Tuning a helical minibinder against ribosomal protein uS8

A cysteine in a surface loop is the most distinctive residue of this site on the bacterial small ribosomal subunit protein uS8. Beside it run short strands, a small helix bearing an aspartate, and a hydrophobic loop containing a proline.

Target sequence: MSMTDPVADLLTRIRNVNVLGRKSVSAPYSRIKEQILSTLKREGFIADFRVEGEIPTKNLIIDLKYGPEGEMVIRRIDRVSSPGCRVYSSVADLPVIRDGQGIMVISTSHGILSDNEARQQNVGGELICQVY

Starting binder, 85 residues: MSEREAREMVERLIPLMRKLVKRLLKEANEYQKRLIKIVARSAEKAKDKITPEQAREYIKNILRVAGKTDEEIEREADKIMREAA

Predicted complex (target, then binder):
């Protein structure tokens, strides 16, 4: 499972720790995971992340974000495109997220961007995940 | 399952997926409609290259972006797979 979709593994780890209300979660390092986390941090969904260790035990350590009453900042995080089941969109087809409360994380030729960033740069790409 | 049988099952799954999409679009909000169409279009483009399990994953994804719960997604996907079997 995790070996066939490392991004889905990352998202599952975040979901599991988030539900438990724990401060941090670790995941095996990869460049795409780091770029996804960078986008989540820019959009305010996680507090921080860092890289620890060296190969073969190199890890991403992710500091999750909670509101003053302990409420989860990431309420839902769903994989969209996956190996064998790719999903792509042009910038023109990207939906406008109601309320501005969630984002789509998109892999583009300009890097891994939020839907707003992709729209600003006028690029489409692969729809990685939705985050609310 | 043989390669031929898998191909034939995918061929039966595509019309069922289209029927599902038509039903979901009747009740979806504008945001959901766009995502449903995006995922369905991706599945249509991939139809000659995917296994029945991959077709099932596209069907589940359509249900997910339409706002279904995880339980509903699994139940409806299983029903569609049985119909195509």
């Amino acid at each position: 499972m995790s070996m066939t979709d490392p991004v889905a593994d990352l998202l599952t780890r975040i979901r599991n720790v988030n539900v438990l209300g724990r401060k941090s979660v670790s995941a095996p390092y990869s460049r795409i995971k780091e770029q996804i986390l960078s986008t989540l941090k820019r959009e305010g969904f996680i507090a921080d992340f860092r890289v620890e260790g060296e190969i073969p035990t190199k890890n991403l350590i992710i500091d999750l974000k909670y509101g003053p009453e302990g409420e989860m900042v990431i309420r839902r995080i769903d994989r969209v495109s996956s190996p064998g089941c790719r999903v792509y969109s042009s910038v023109a087809d990207l939906p406008v997220i109601r309320d501005g409360q969630g984002i789509m994380v998109i892999s583009t030729s300009h890097g891994i961007l939020s839907d707003n960033e992709a729209r600003q740069q006028n690029v489409g790409g692969e729809l990685i995940c939705q985050v609310y | 399952m043989s390669e031929r049988e898998a191909r034939e099952m995918v061929e039966r799954l595509i019309p069922l997926m289209r029927k599902l999409v038509k039903r979901l679009l009747k009740e979806a909000n504008e945001y959901q409609k766009r995502l449903i169409k995006i995922v369905a279009r991706s599945a249509e483009k991939a139809k000659d290259k995917i296994t029945p399990e991959q077709a099932r994953e596209y069907i589940k994804n359509i249900l997910r972006v339409a706002g279904k719960t995880d339980e509903e997604i699994e139940r409806e996907a299983d029903k569609i797979m049985r119909e195509a079997a």

All structures and binding outcomes here are computational estimates, and none has been measured. The binder's helix 2 lies along the target from Val87 to Ile97, while helix 3 covers Asp78 to Arg86, including Cys85. Each trial is compared with the reference, meaning the best design so far.

The first trial pairs I38K with V39I in helix 2, and computed binding goes down. The binder's Ile38 rests against the target's Ser89 and Asp93; lysine keeps both contacts and adds hydrogen bonds. Ile39 reaches the target's Val80 as well as Val87. However, among other shifts, the binder's Arg41 loses its salt bridge to Asp93 and its Tyr31 loses contact with Pro95 and Gln130. The lysine may compete with Arg41, though neither mutation is tested alone.

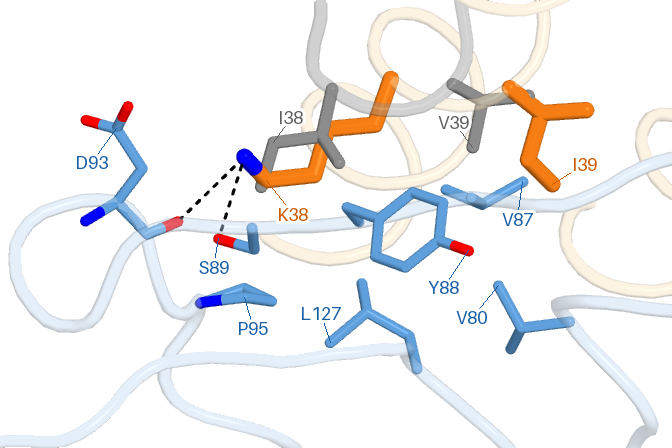
I38K and V39I near the target's Val80, Val87, Ser89 and Asp93, with old side chains gray, new ones orange and target residues blue. Throughout, dashed lines are the polar contacts of just the one model drawn; the text counts only contacts that most of the models share.

With Y58F in helix 3, predicted affinity is lower. The binder's Tyr58 lies against the target's Cys85 and hydrogen bonds to the backbone of Arg86. Phenylalanine keeps the packing but lacks the hydroxyl, so the missing bond is the likely cost.

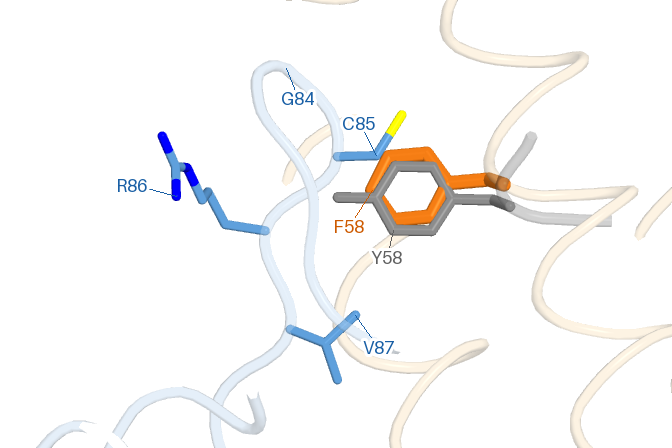
Y58F beside the target's Cys85 and Arg86.

Y31L in helix 2 is predicted to impair binding severely. The tyrosine covers the target's Pro95, Val96 and Ile97 and hydrogen bonds to Gln130, whereas leucine touches only Pro95 and Ile97. The binder's Leu35 also loses the target's Met104. A broad ring probably covers this loop better than a short branched chain.

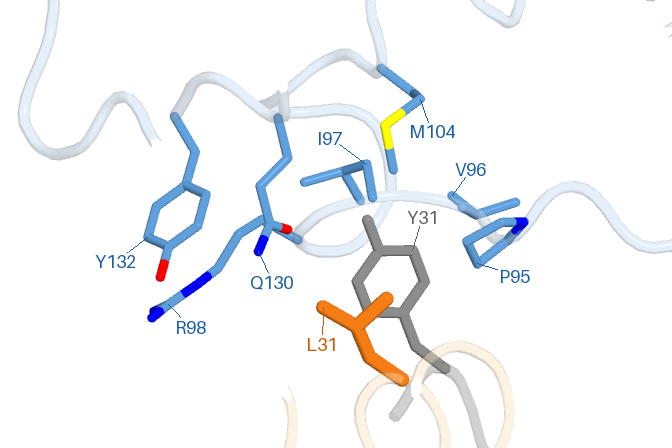
Y31L with the target's Pro95, Val96, Ile97 and Gln130.

For Q54Y in helix 3, the predicted effect is negative. Glutamine contacts the target's Gly84 and Cys85, but tyrosine meets only Cys85. The binder's Glu57 comes away from that cysteine and its Tyr58 loses the backbone hydrogen bond, suggesting that a second ring disturbs the fit around the loop.

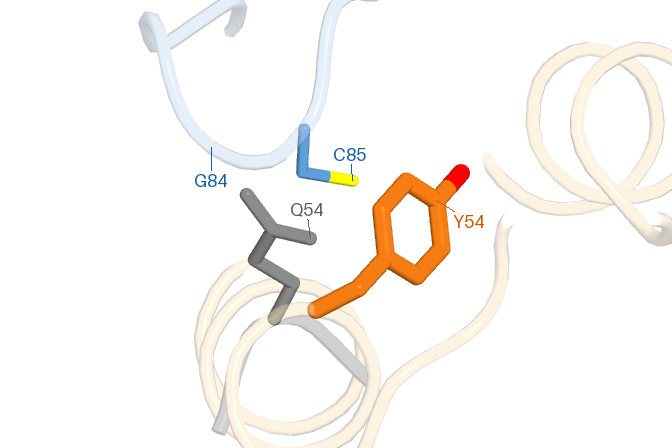
Q54Y next to the target's Gly84 and Cys85.

S42N in helix 2 is expected to help. Like serine, asparagine sits against the target's Val87, and it adds a hydrogen bond to the backbone of Tyr88. Its amide seems well sized to pack and bond at once along this strand. S42N is carried forward in the new reference.

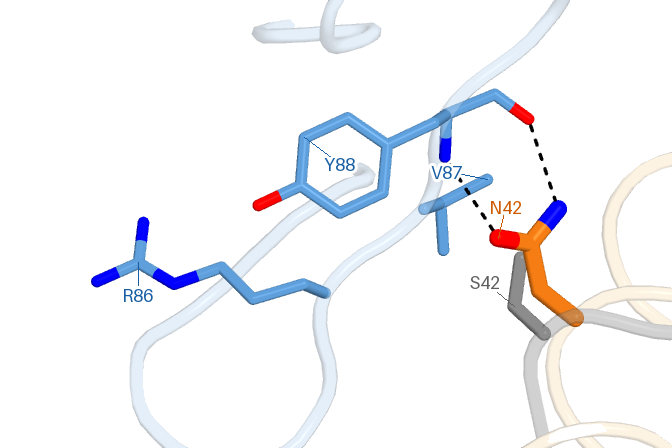
S42N alongside the target's Val87 and Tyr88.

N61F in helix 3 sends computed binding sharply down. The binder's Asn61 both touches the target's Val80 and hydrogen bonds to its backbone; phenylalanine can only touch it. Binder contacts with Pro95 and Asp78 also disappear. The polar backbone, more than the valine side chain, is probably what needs a partner here.

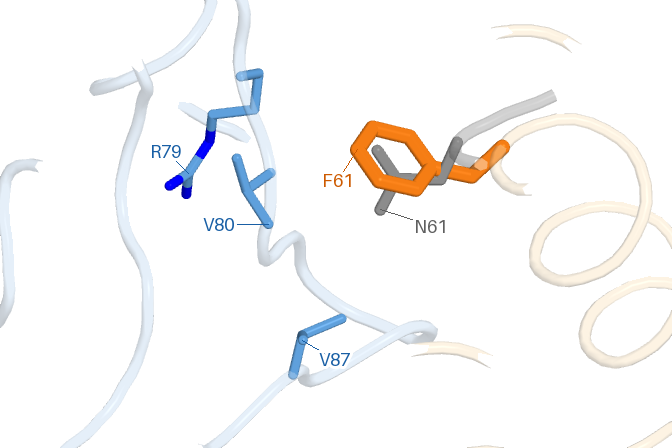
N61F near the target's Arg79, Val80 and Val87.

Q54M lowers predicted affinity. In the current reference, the binder's Gln54 leans on the target's Cys85, while methionine shifts to Gly84. Like tyrosine, it may fit the loop less well than glutamine, though so small a contact change explains little.

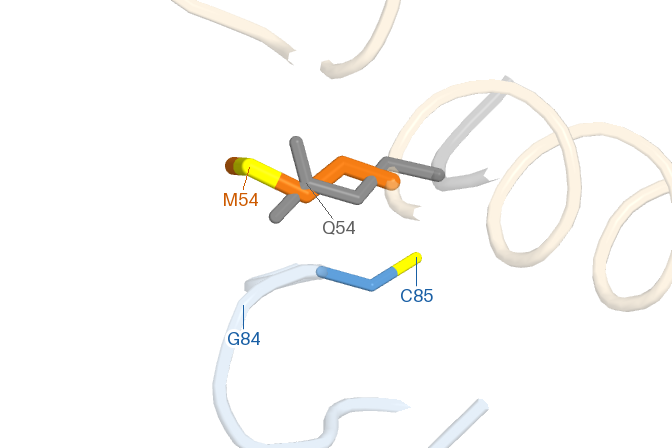
Q54M by the target's Gly84 and Cys85.

I62V in helix 3 leaves computed binding essentially unchanged. Neither side chain makes steady contact with the target, and the only addition is the binder's Asn42 touching the target's Tyr88. The reference keeps isoleucine.

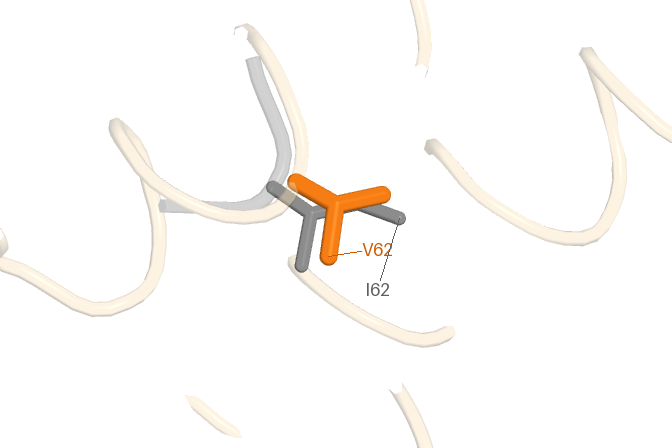
I62V, with no target residue close enough to be drawn.

With Y58N, the predicted effect is strongly negative. Tyrosine spans the target's Cys85 and the Arg86 backbone, but the asparagine variant cannot be placed reliably on the target, so its contacts are unknown. A short amide plausibly cannot replace the ring's reach and surface.

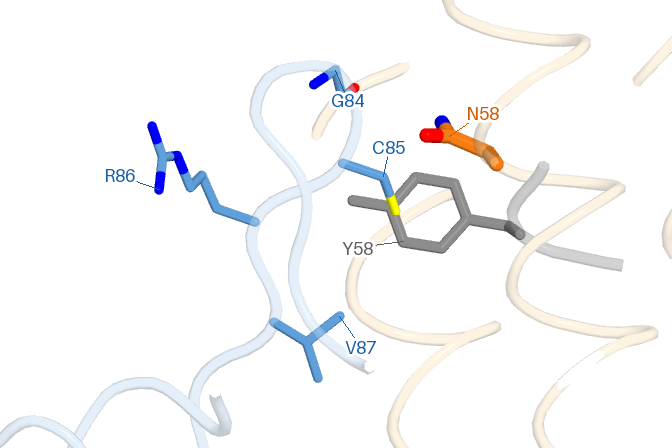
Y58N with the target's Cys85 and Arg86.

E30Y and R34L together, both in helix 2, are expected to hurt badly. In the reference, the binder's Glu30 has no steady target contact and its Arg34 lies against the target's Pro95. The double mutant has no dependable binding arrangement. Losing a long, charged side chain near the target's Asp93 could matter, but the two mutations cannot be separated.

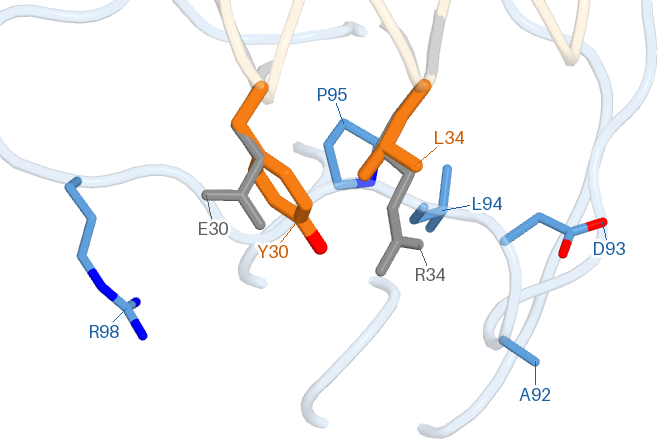
R34L and E30Y near the target's Asp93, Leu94, Pro95 and Arg98.

I14F in helix 1 raises predicted affinity. Neither residue has a steady target contact, so the interface offers no explanation. The larger ring might support the binder's own helix packing, but that is conjecture. Phe14 joins Asn42 in the reference.

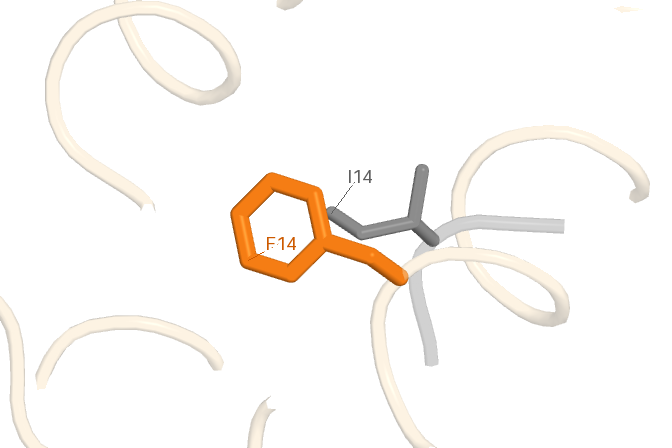
I14F, with no target residue near enough to show.

Y58R is predicted to impair binding greatly. Arginine reproduces both of tyrosine's interactions, with the target's Cys85 and the Arg86 backbone. Yet the binder's Gln54 loses Gly84 and Cys85, and its Arg34 loses a contact with Asp93. Evidently the hydrogen bond is not sufficient; a flexible, charged chain may brace this region less well than a ring.

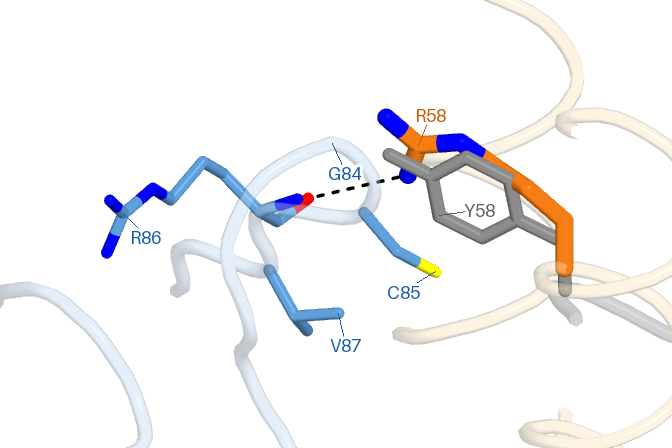
Y58R against the target's Cys85 and Arg86.

When N42S is combined with N61Q, computed binding falls steeply. The binder's Ser42 still bonds to the target's Tyr88 backbone but no longer packs against Val87. Gln61 gives up asparagine's bond to the Val80 backbone and only grazes Arg79 and Val80. Both changes may contribute: serine has already fared less well at 42, and phenylalanine loses the same bond at 61.

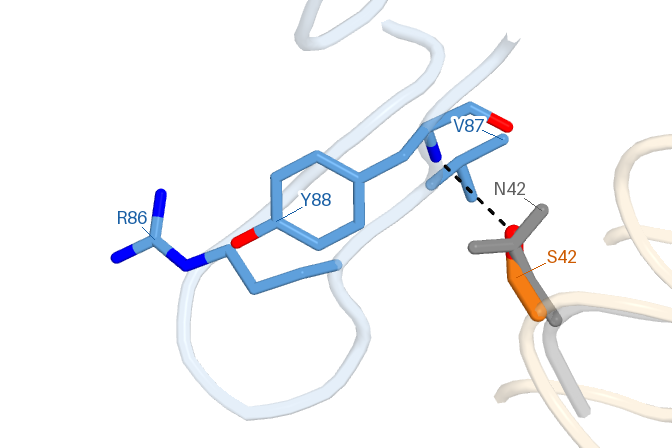
N42S beside the target's Arg86, Val87 and Tyr88.

For N42K, predicted affinity is much lower. Asparagine's contacts with the target's Val87 and Tyr88 vanish, and the binder adopts a different pose in which lysine forms salt bridges with the target's Glu69 and Glu71. The long, charged chain probably fits the original site poorly, and the new bridges do not compensate.

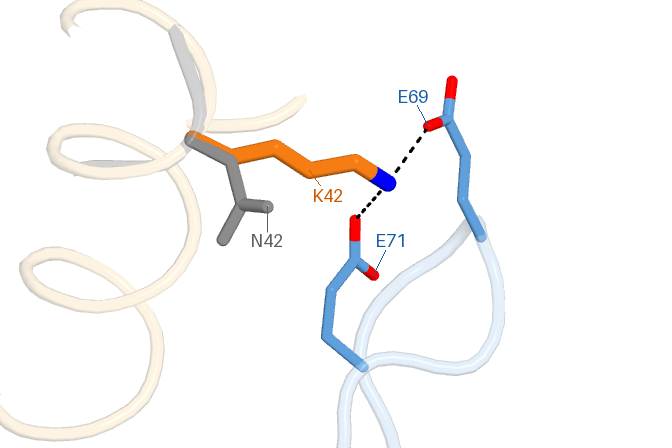
N42K near the target's Glu69 and Glu71, with the old binder laid onto the new pose.

Y58S has a large negative predicted effect. Serine hardly reaches the target's Cys85 and makes no bond to Arg86. The binder's Gln54 also leaves Cys85, and its Tyr31 loses the bond to Gln130. A hydroxyl seems of little use without the ring that positions it.

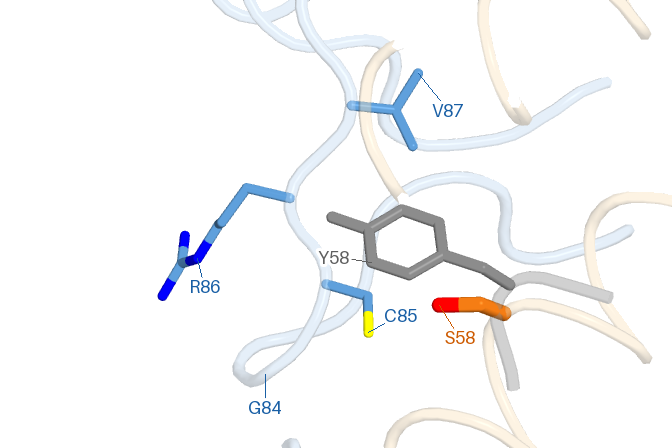
Y58S near the target's Cys85 and Arg86.

With K45A in helix 2 and R64T in helix 3, computed binding goes up. Position 45 has no steady target contact either way, and threonine touches the target's Asp78 as arginine does. The binder's Val39 regains Val87, but its Tyr31 loses the Gln130 bond and its Asp70 moves close to the like-charged Asp78, so the contacts give no clear explanation. Removing positive charge opposite an arginine-rich surface might help, though neither mutation can be credited alone. Both are kept.

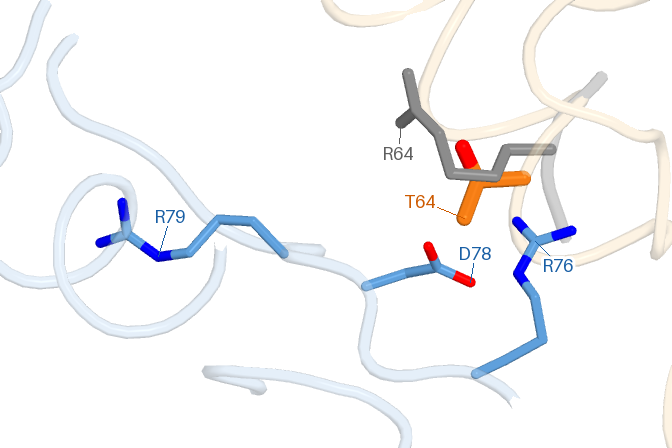
R64T with the target's Arg76, Asp78 and Arg79.

The best design overall carries I14F, S42N, K45A and R64T. Its predicted binding is far better than the starting binder's, and its interface is modelled with confidence.

Final sequence: MSEREAREMVERLFPLMRKLVKRLLKEANEYQKRLIKIVARNAEAAKDKITPEQAREYIKNILTVAGKTDEEIEREADKIMREAA

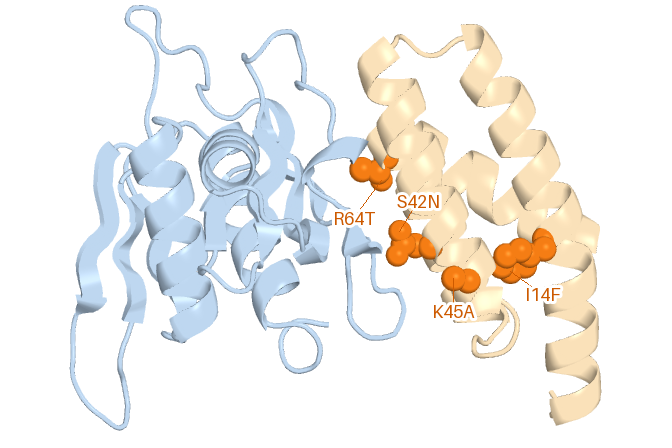
The final complex, with the target pale blue, the binder pale orange and side chains that differ from the start as orange spheres.

For this target, the predictions favor two binder tyrosines: Tyr31 covering the target's Pro95 to Arg98 loop, and Tyr58 lying on Cys85 with its hydroxyl on the Arg86 backbone. They also favor short amides at binder positions 42 and 61, bonding to the target's Tyr88 and Val80 backbone, and glutamine at 54 beside the cysteine loop. Between these, the binder's Leu35, Ile38 and Val39 supply hydrophobic packing, while its Arg34 and Arg41 engage the target around Asp93, although none of these five is tested singly. The changes to avoid, going by the predictions, are replacing either tyrosine, putting a ring at 54 or 61, using methionine at 54, and introducing a long positive side chain at 42 or 58.